Mutations in a minibinder against a Pseudomonadota phosphatase

The target was inositol-phosphate phosphatase/L-galactose 1-phosphate phosphatase/histidinol-phosphatase from Pseudomonadota.

Target sequence: MNHACPPACLALAHAMADAAAQVIRPHFRKRIAIDAKADSSPVTVADRDAESTMRRMIEAHFPDHGIRGEEFGSCRTDAEWVWVLDPIDGTKSFVSGSLAFGTQIALLHLGEPVLGIINQPITGERWVGTGGMAMLGGEAIRTSERTTLDQAILYTSALEQFDQPRHDRFSALAASVRFTRLSHDCYAAGLLALGGVDLLVESDVFDYDILPQLPIVQAAGGVVTDWDGEPLKDARSYATVLMAANGDLHRAALDVLCRT

Starting binder sequence: SDEEERRKLRDKVSDEVIKAVSRAALDAFEEADGDLEKFKKLFKEKLDEAEEEVKESGEEELYKAYKEMIEEELEKVENYKTLYMLLSEYLR

Here is the predicted structure of the unmutated complex.
């Protein structure tokens, strides 16, 4: 059995998601300084303030824990317990006023994600994955039972993430599914765990983009690998990611992605 | 149904109520040092103590109702799985 997330860490993660949401909400859909400098833009301020707040909470409750964060880097990364923080995943959605973004929190034990949170600060939707349970708003959720590609809904965050060979492989998969949607970032992983999305592919993503999603998607019944079918080991970045609602879809998607 | 009543109350509580509950849980975890039954006793005590914080926000009646719901579910907690479900339901 994998190590369970300590209950105190789960409680802190919920508190951090709440605190981040309070920081983020005032900046969303505000028409202030549309031509503001990049370092003072609403999304930049919201990201930095939310990460700073969560870091202070970790330091206050677990000063020996490590932190890997998007905005302020890493500390104590060799610690037994390491938090991985992405205050606003989907910054382009945030900037444009779309709800397709979220706060992502993971807790790693010796490199293994034992807790994942995706929190949508505006809608209050909160996905939690821990202890073999995937939840949305405290209620258990499961991935889709669709098993064939022609019934599958495929998401990816952006087409520009792919180099040409990966774009060709993605395009072959996209041609095989029911339809494809874009621009949902971490929210897509939440929809996959909920059973609305069947396949999710990404390329060239960082640890904080993906690691929070793993405990959620896997506990909901999903399968997560790279495009060679290998599990995602602890790393600071991942070249390719495939998430599927079940083993049948995973195998079918891999067959297409690997066809050369 | 009772489930619908719980959901409605959870949707009504403010960020300040949630913050008070979260603080009570974190303090109880720190003192219980991994003992589930000790945690359950301490959490109830910390929830009672937090009522003073909530009085300053003007939400005492709502907090009392929310606290009573949490305490009812806390009595049913037998292991870490049911504890995690309670935390995820009530710390949002």
């Amino acid at each position: 059995m994998n190590h369970a997330c300590p209950p105190a860490c789960l409680a802190l993660a919920h508190a951090m998601a709440d605190a981040a949401a309070q920081v983020i909400r005032p900046h969303f859909r505000k028409r202030i300084a549309i031509d503001a400098k990049a370092d003072s833009s609403p999304v930049t301020v919201a990201d930095r303030d939310a990460e700073s707040t969560m870091r202070r909470m970790i330091e206050a409750h677990f000063p020996d824990h490590g932190i890997r964060g998007e905005e302020f880097g890493s500390c104590r990364t060799d610690a037994e317990w390491v938090w991985v923080l992405d205050p606003i995943d989907g910054t382009k959605s945030f900037v444009s006023g779309s709800l397709a973004f979220g706060t992502q929190i993971a807790l790693l034990h010796l490199g293994e994600p034992v807790l994942g949170i995706i929190n949508q600060p505006i809608t209050g939707e909160r996905w939690v994955g821990t202890g073999g349970m995937a939840m949305l708003g405290g209620e258990a959720i499961r991935t889709s039972e669709r098993t064939t590609l022609d019934q599958a809904i495929l998401y990816t965050s952006a087409l520009e993430q792919f180099d040409q060979p990966r774009h060709d492989r993605f395009s072959a998969l996209a041609a095989s599914v029911r339809f494809t949607r874009l621009s949902h970032d971490c929210y897509a992983a939440g929809l996959l765990a909920l059973g609305g999305v069947d396949l999710l592919v990404e390329s060239d993503v960082f640890d904080y983009d993906i690691l929070p999603q793993l405990p959620i998607v896997q506990a909901a019944g999903g399968v997560v690998t790279d495009w060679d079918g290998e599990p995602l080991k602890d790393a600071r970045s991942y070249a390719t990611v495939l998430m599927a609602a079940n083993g049948d879809l995973h195998r079918a998607a891999l067959d297409v992605l690997c066809r050369t | 149904s009772d489930e619908e009543e719980r959901r409605k109350l959870r949707d009504k509580v403010s960020d300040e109520v949630i913050k008070a509950v979260s603080r009570a849980a974190l303090d109880a975890f720190e003192e219980a040092d991994g003992d589930l039954e000790k945690f359950k006793k301490l959490f109830k005590e910390k929830l009672d103590e937090a009522e003073e914080e909530v009085k300053e926000s003007g939400e005492e009646e709502l907090y009392k109702a929310y606290k009573e719901m949490i305490e009812e579910e806390l009595e049913k907690v037998e292991n870490y799985k049911t504890l995690y479900m309670l935390l995820s339901e009530y710390l949002r």

All structures and binding outcomes below were predicted, not measured.

The first mutant carried R10L in binder helix 1, where Arg10 hydrogen-bonded to the backbone of target Gly137. It was judged a heavy loser for predicted binding, and the starting design remained the reference. No reliable bound arrangement emerged. Leucine cannot donate that hydrogen bond, which may have mattered in the starting interface.

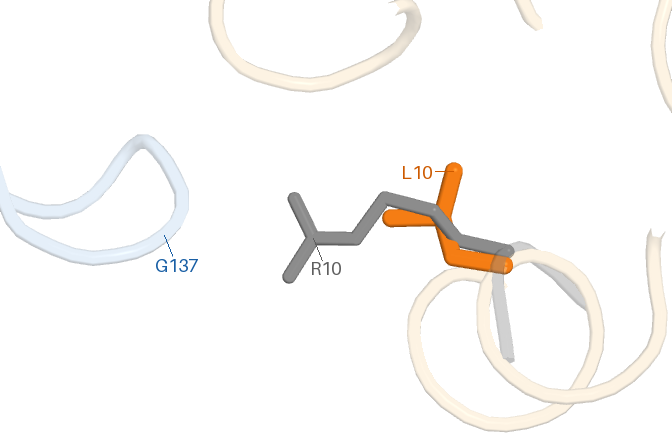
R10L overlaid on the reference pose near target Gly137, with the old side chain gray, the new one orange and target residues blue. Here and below, any dashes link polar atoms that lie close in one sampled model; the description keeps to bonds found in a majority of the models.

Y84W, in binder helix 5, replaced a tyrosine that hydrogen-bonded to the backbone of target Cys5 and packed against Pro7, Leu10, Thr130 and Met133. The mutant showed a large loss in predicted affinity and was discarded. Its placement on the target was uncertain. Tryptophan is bulkier and lacks the hydroxyl, so it probably fitted this site poorly.

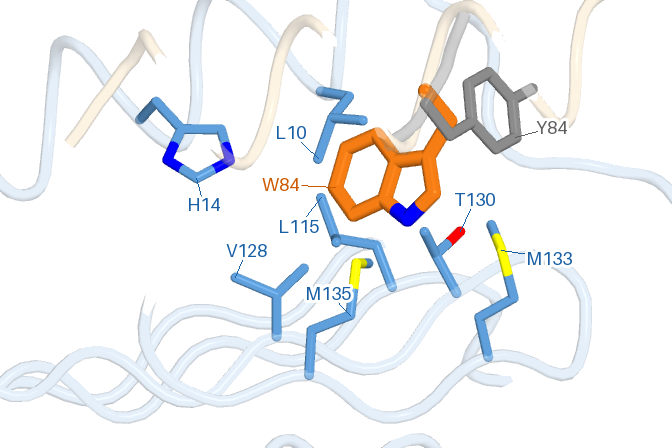
Y84W overlaid on the reference pose among target Leu10, His14, Thr130 and Met133.

F29Y and R92W were tested together. Phe29, in binder helix 2, lay against target Pro7, Ala8 and Ala11, while the terminal Arg92 hydrogen-bonded to the backbone of target Gly124 and touched the like-charged Arg126. The effect on predicted binding was strongly detrimental, and the pair was dropped. No dependable complex was obtained. Added bulk at either position could have been responsible.

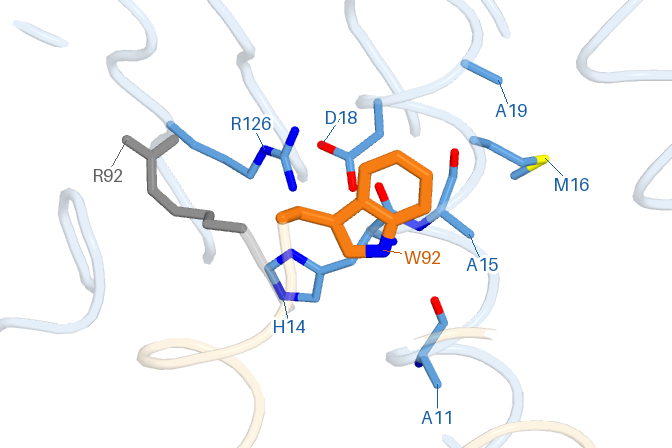
R92W overlaid on the reference pose near target His14, Asp18 and Arg126.

F29A removed the ring that rested on target Pro7, Ala8 and Ala11. Once it was introduced, the modelled interaction strengthened, and this mutant became the reference. Ala29 still touched Pro7 and Ala8, binder Leu26 reached Ala8, and binder Glu30 gained a hydrogen bond to target His61. The smaller side chain probably let helix 2 settle more closely against the target.

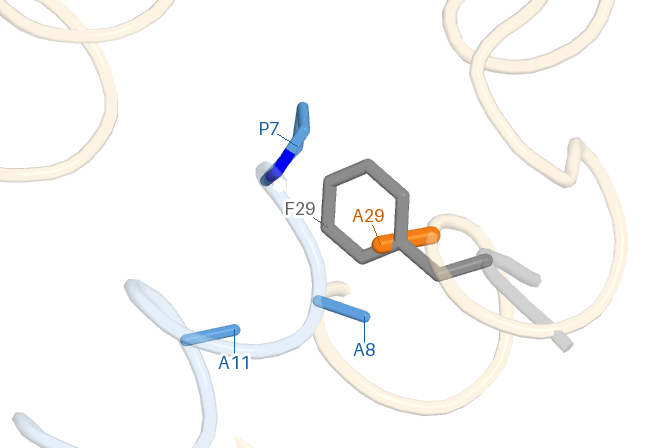
F29A beside target Pro7, Ala8 and Ala11.

S22Q and L26I were combined in helix 2. Binder Ser22 only grazed target Asp18, whereas Leu26 packed against Ala8, Ala11, Leu12 and His61. The pair was a winner for predicted binding and was carried into the reference. Binder Gln22 lay on Ala15 and hydrogen-bonded to Asp18, and Ile26 kept the leucine's contacts except Ala8. Binder Asp15 lost its salt bridge to target Arg25, and binder Tyr84 its contact with Pro7. Glutamine's longer reach may have helped, but neither mutation was tested alone.

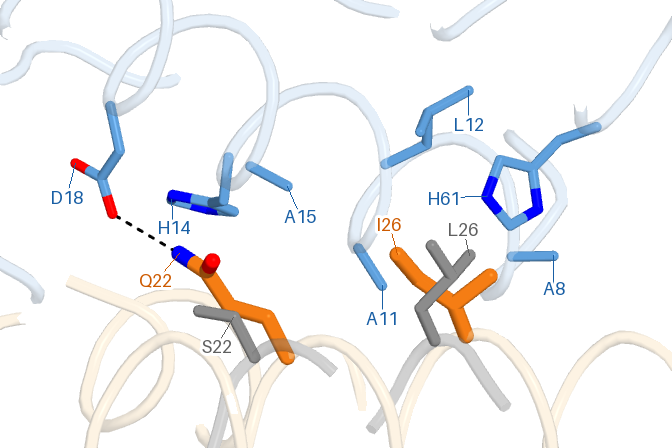
S22Q and L26I near target Ala11, Leu12, Ala15, Asp18 and His61.

The next mutant carried Q22T and Y80I. Binder Gln22 contacted target Ala15 and Asp18, and Tyr80, in helix 5, rested on target Pro7. Predicted affinity stayed about level, and the reference was retained. Thr22 kept Ala15 without the Asp18 hydrogen bond, and Ile80 still touched Pro7. Neither that bond nor the aromatic ring appeared essential, although opposing effects could have cancelled.

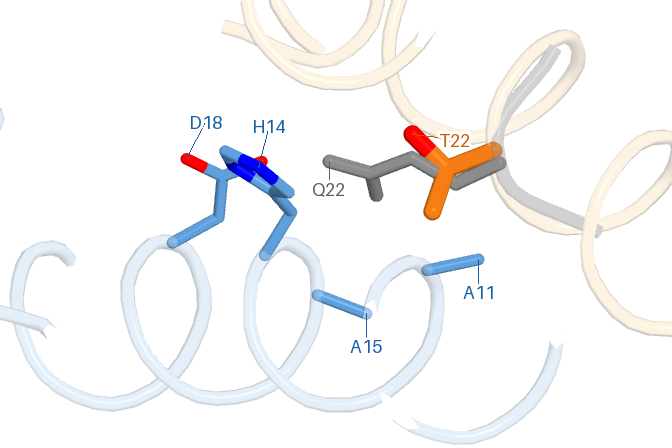
Q22T near target Ala11, His14, Ala15 and Asp18.

Q22N shortened the same binder glutamine, while K81E reversed the charge of a helix 5 lysine lying on target Met133. The effect on computed binding was detrimental, and neither was kept. Asn22 still touched Ala15 but hydrogen-bonded to the Ala11 backbone instead of Asp18, and Glu81 stayed on Met133. Binder Arg92 also lost a salt bridge to target Asp18. Since the threonine mutant had tolerated losing the bond from position 22 to Asp18, the lost salt bridge or the new negative charge seemed likelier causes.

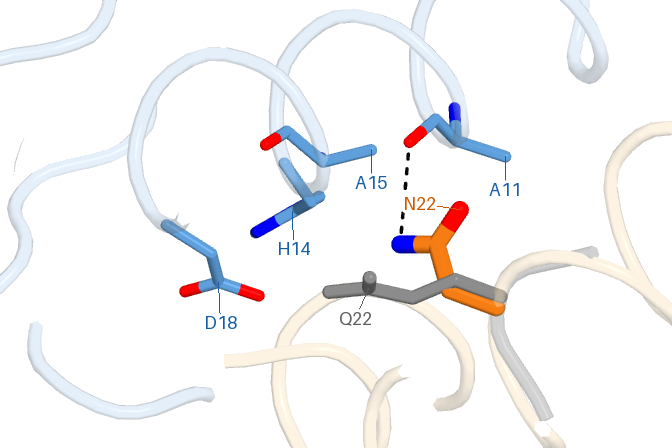
Q22N near target Ala11, His14, Ala15 and Asp18.

E89R changed a helix 5 glutamate that only brushed target Gly138. With this mutation, the predicted interaction strengthened, giving a new reference. Arg89 packed against Gly138, hydrogen-bonded to its backbone and formed a salt bridge with target Glu139. Binder Tyr80 also gained contact with target Ala4. A long, positive side chain probably suited this acidic loop and its accessible backbone better than a negative one.

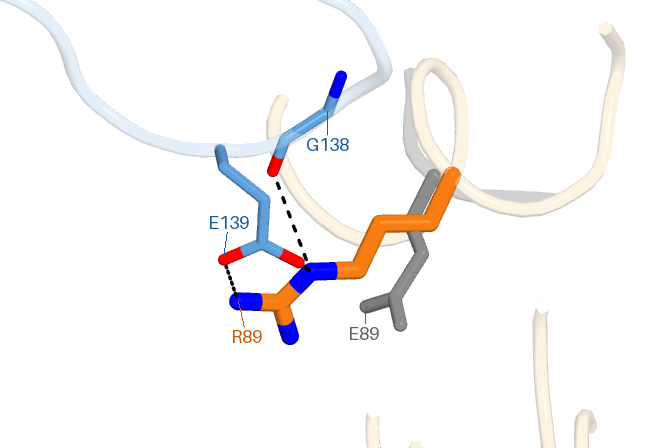
E89R beside target Gly138 and Glu139.

R7E replaced a helix 1 arginine in marginal contact with target Glu139. It was judged neutral for predicted binding and was not adopted. Glu7 made no lasting contact with the target, suggesting that the position was too peripheral for its charge to matter.

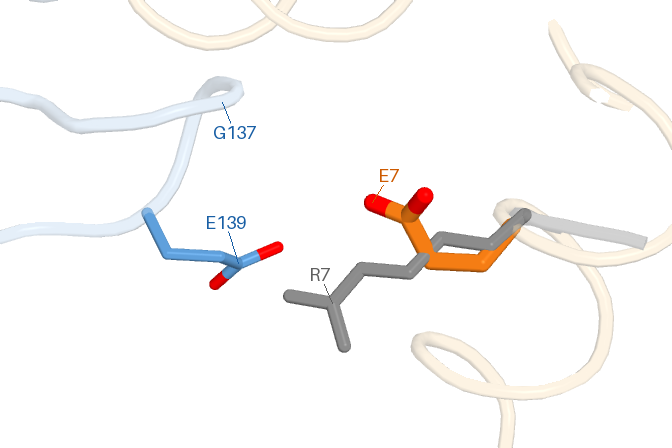
R7E near target Gly137 and Glu139.

I26Q and R89H were introduced together. Binder Ile26 packed against target Ala11, Leu12 and His61, and Arg89 engaged Gly138 and Glu139. Predicted affinity fell sharply, so the reference stood. Gln26 kept the packing and added hydrogen bonds to the backbones of Ala8 and Leu12, but His89 merely skimmed Gly137, Gly138 and Glu139. Losing arginine's reach and charge, placing an amide on a largely nonpolar patch, or both could explain the decline.

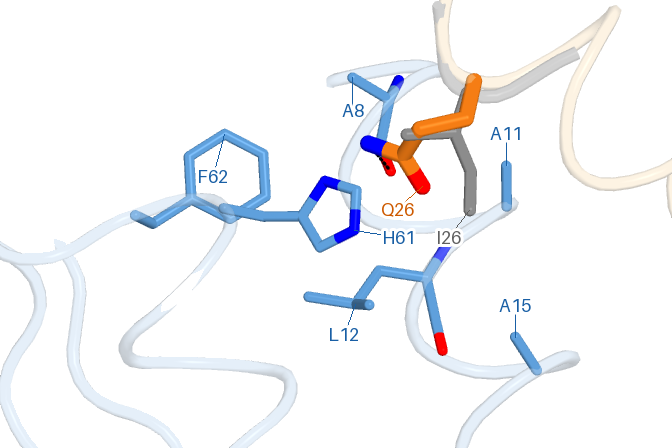
I26Q among target Ala8, Ala11, Leu12, Ala15, His61 and Phe62.

K81R exchanged the binder lysine on target Met133 for another basic residue. The effect on predicted binding was neutral, and lysine was kept. Arg81 made the same contact, probably because both side chains offer methionine an aliphatic stretch.

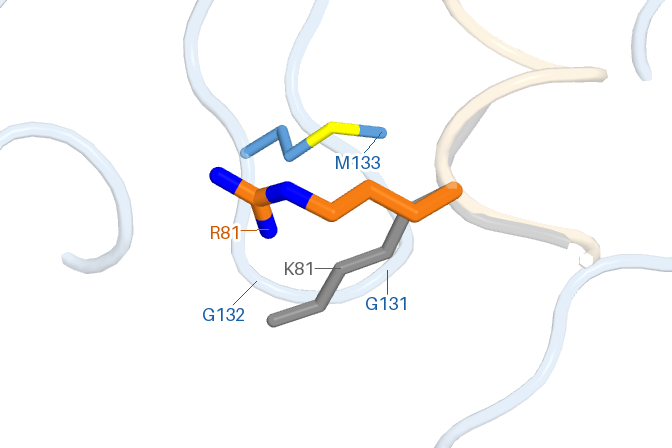
K81R near target Gly131, Gly132 and Met133.

K19E altered a helix 2 lysine that scarcely reached target Gln22. The modelled interaction persisted essentially unaltered, as did the reference. Glu19 formed a hydrogen bond to that glutamine, but such a bond may offer little advantage over bonding to water.

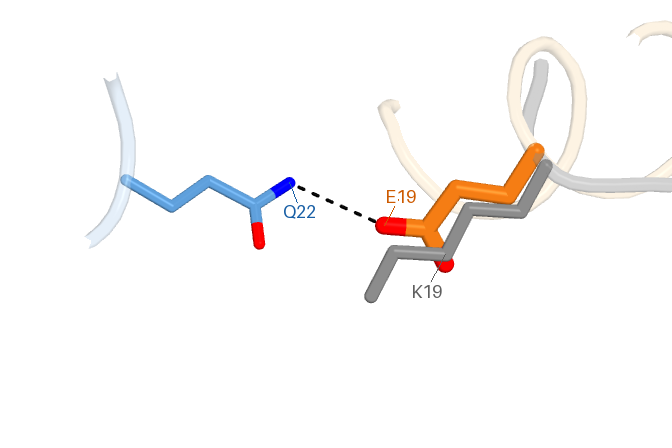
K19E beside target Gln22.

E3R replaced a helix 1 glutamate lying near the like-charged target Glu139. It counted as neutral for predicted binding and was set aside. Arg3 packed against Glu139 and formed a salt bridge with it. The apparent improvement in charge may have added little because binder Arg89 already paired with this glutamate in the reference.

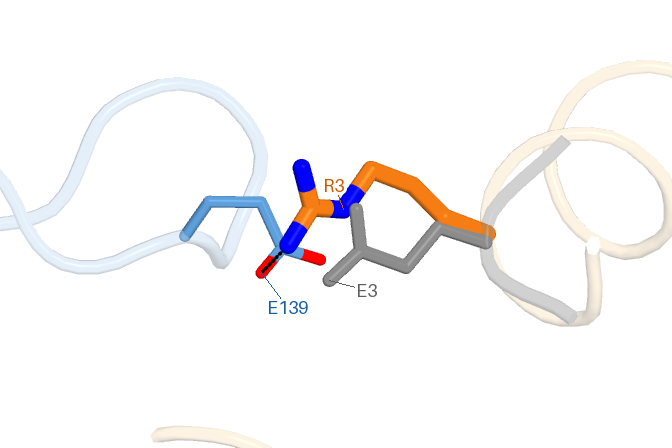
E3R beside target Glu139.

L87F enlarged a helix 5 leucine that packed against target Leu10. The mutant roughly matched the reference in predicted affinity and did not replace it. Phe87 reached Pro7 and Ala11 as well as Leu10. However, binder Ser88 traded its hydrogen bond to target His14 for one to the Gly138 backbone, and Arg89 lost its salt bridge, which may have offset the extra packing.

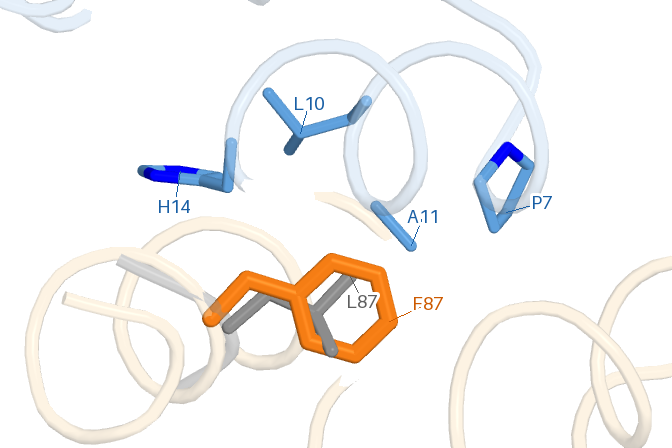
L87F among target Pro7, Leu10, Ala11 and His14.

R10M changed binder Arg10, which in the current reference only grazed target Gly137. Its effect on computed binding was neutral, and arginine was retained. Met10 held no persistent target contact. The contrast with R10L may reflect the changed background, in which the Gly137 hydrogen bond was already absent, or a difference between methionine and branched leucine.

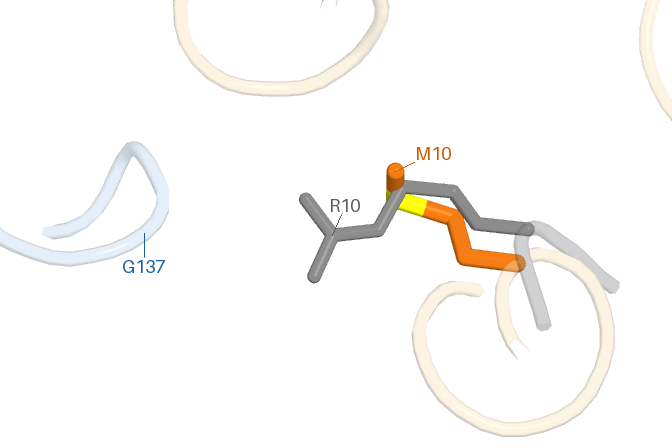
R10M near target Gly137.

L91V shortened a leucine in the binder's terminal loop that lay against target Ala11 and His14. The predicted interaction remained about as strong, and the reference was unchanged. Val91 kept only Ala11, but binder Arg92 picked up His14 and a hydrogen bond to the Gly124 backbone, and binder Leu87 reached Pro7. These adjustments plausibly compensated for the smaller side chain.

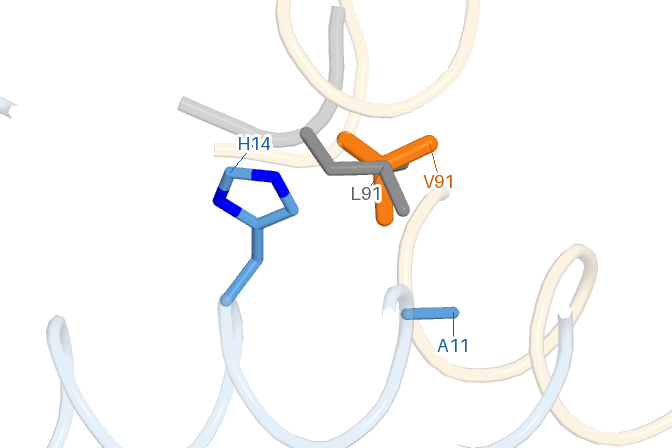
L91V beside target Ala11 and His14.

The best design overall carried S22Q, L26I, F29A and E89R. Its interface was modelled with confidence, and its predicted binding was far better than that of the starting design.

Final binder sequence: SDEEERRKLRDKVSDEVIKAVQRAAIDAAEEADGDLEKFKKLFKEKLDEAEEEVKESGEEELYKAYKEMIEEELEKVENYKTLYMLLSRYLR

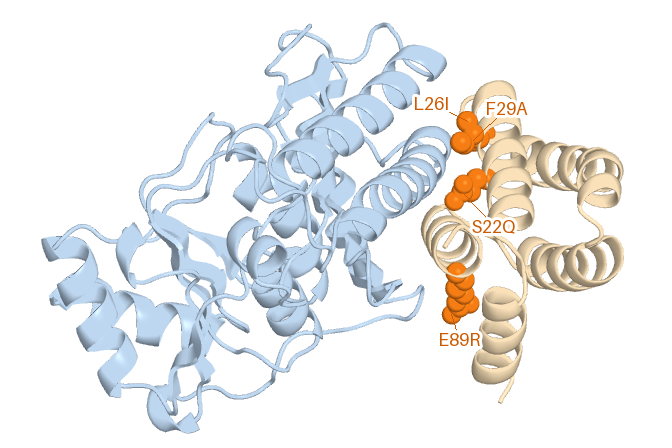
The final complex, with the target pale blue, the binder pale orange and the side chains that differ from the start as orange spheres.

Taken together, the predictions favored a binder that covered the largely nonpolar target surface from Pro7 to Ala15 with helices 2 and 5. On the binder, they favored a small residue at 29, an aliphatic one at 26, glutamine or threonine at 22, tyrosine at 84 and arginine at 89, facing target Gly138 and Glu139. Nonpolar residues of differing size served at 80, 87 and 91, and lysine or arginine at 81. Binder Glu30 and Ser88 supplied hydrogen bonds to target His61 and His14, though neither was mutated. Charge changes at 3, 7 and 19 brought no predicted benefit. The predictions argued against tryptophan at 84, leucine at 10 in the starting background, and the pairs F29Y with R92W, Q22N with K81E and I26Q with R89H, within which the responsible mutation remained unresolved.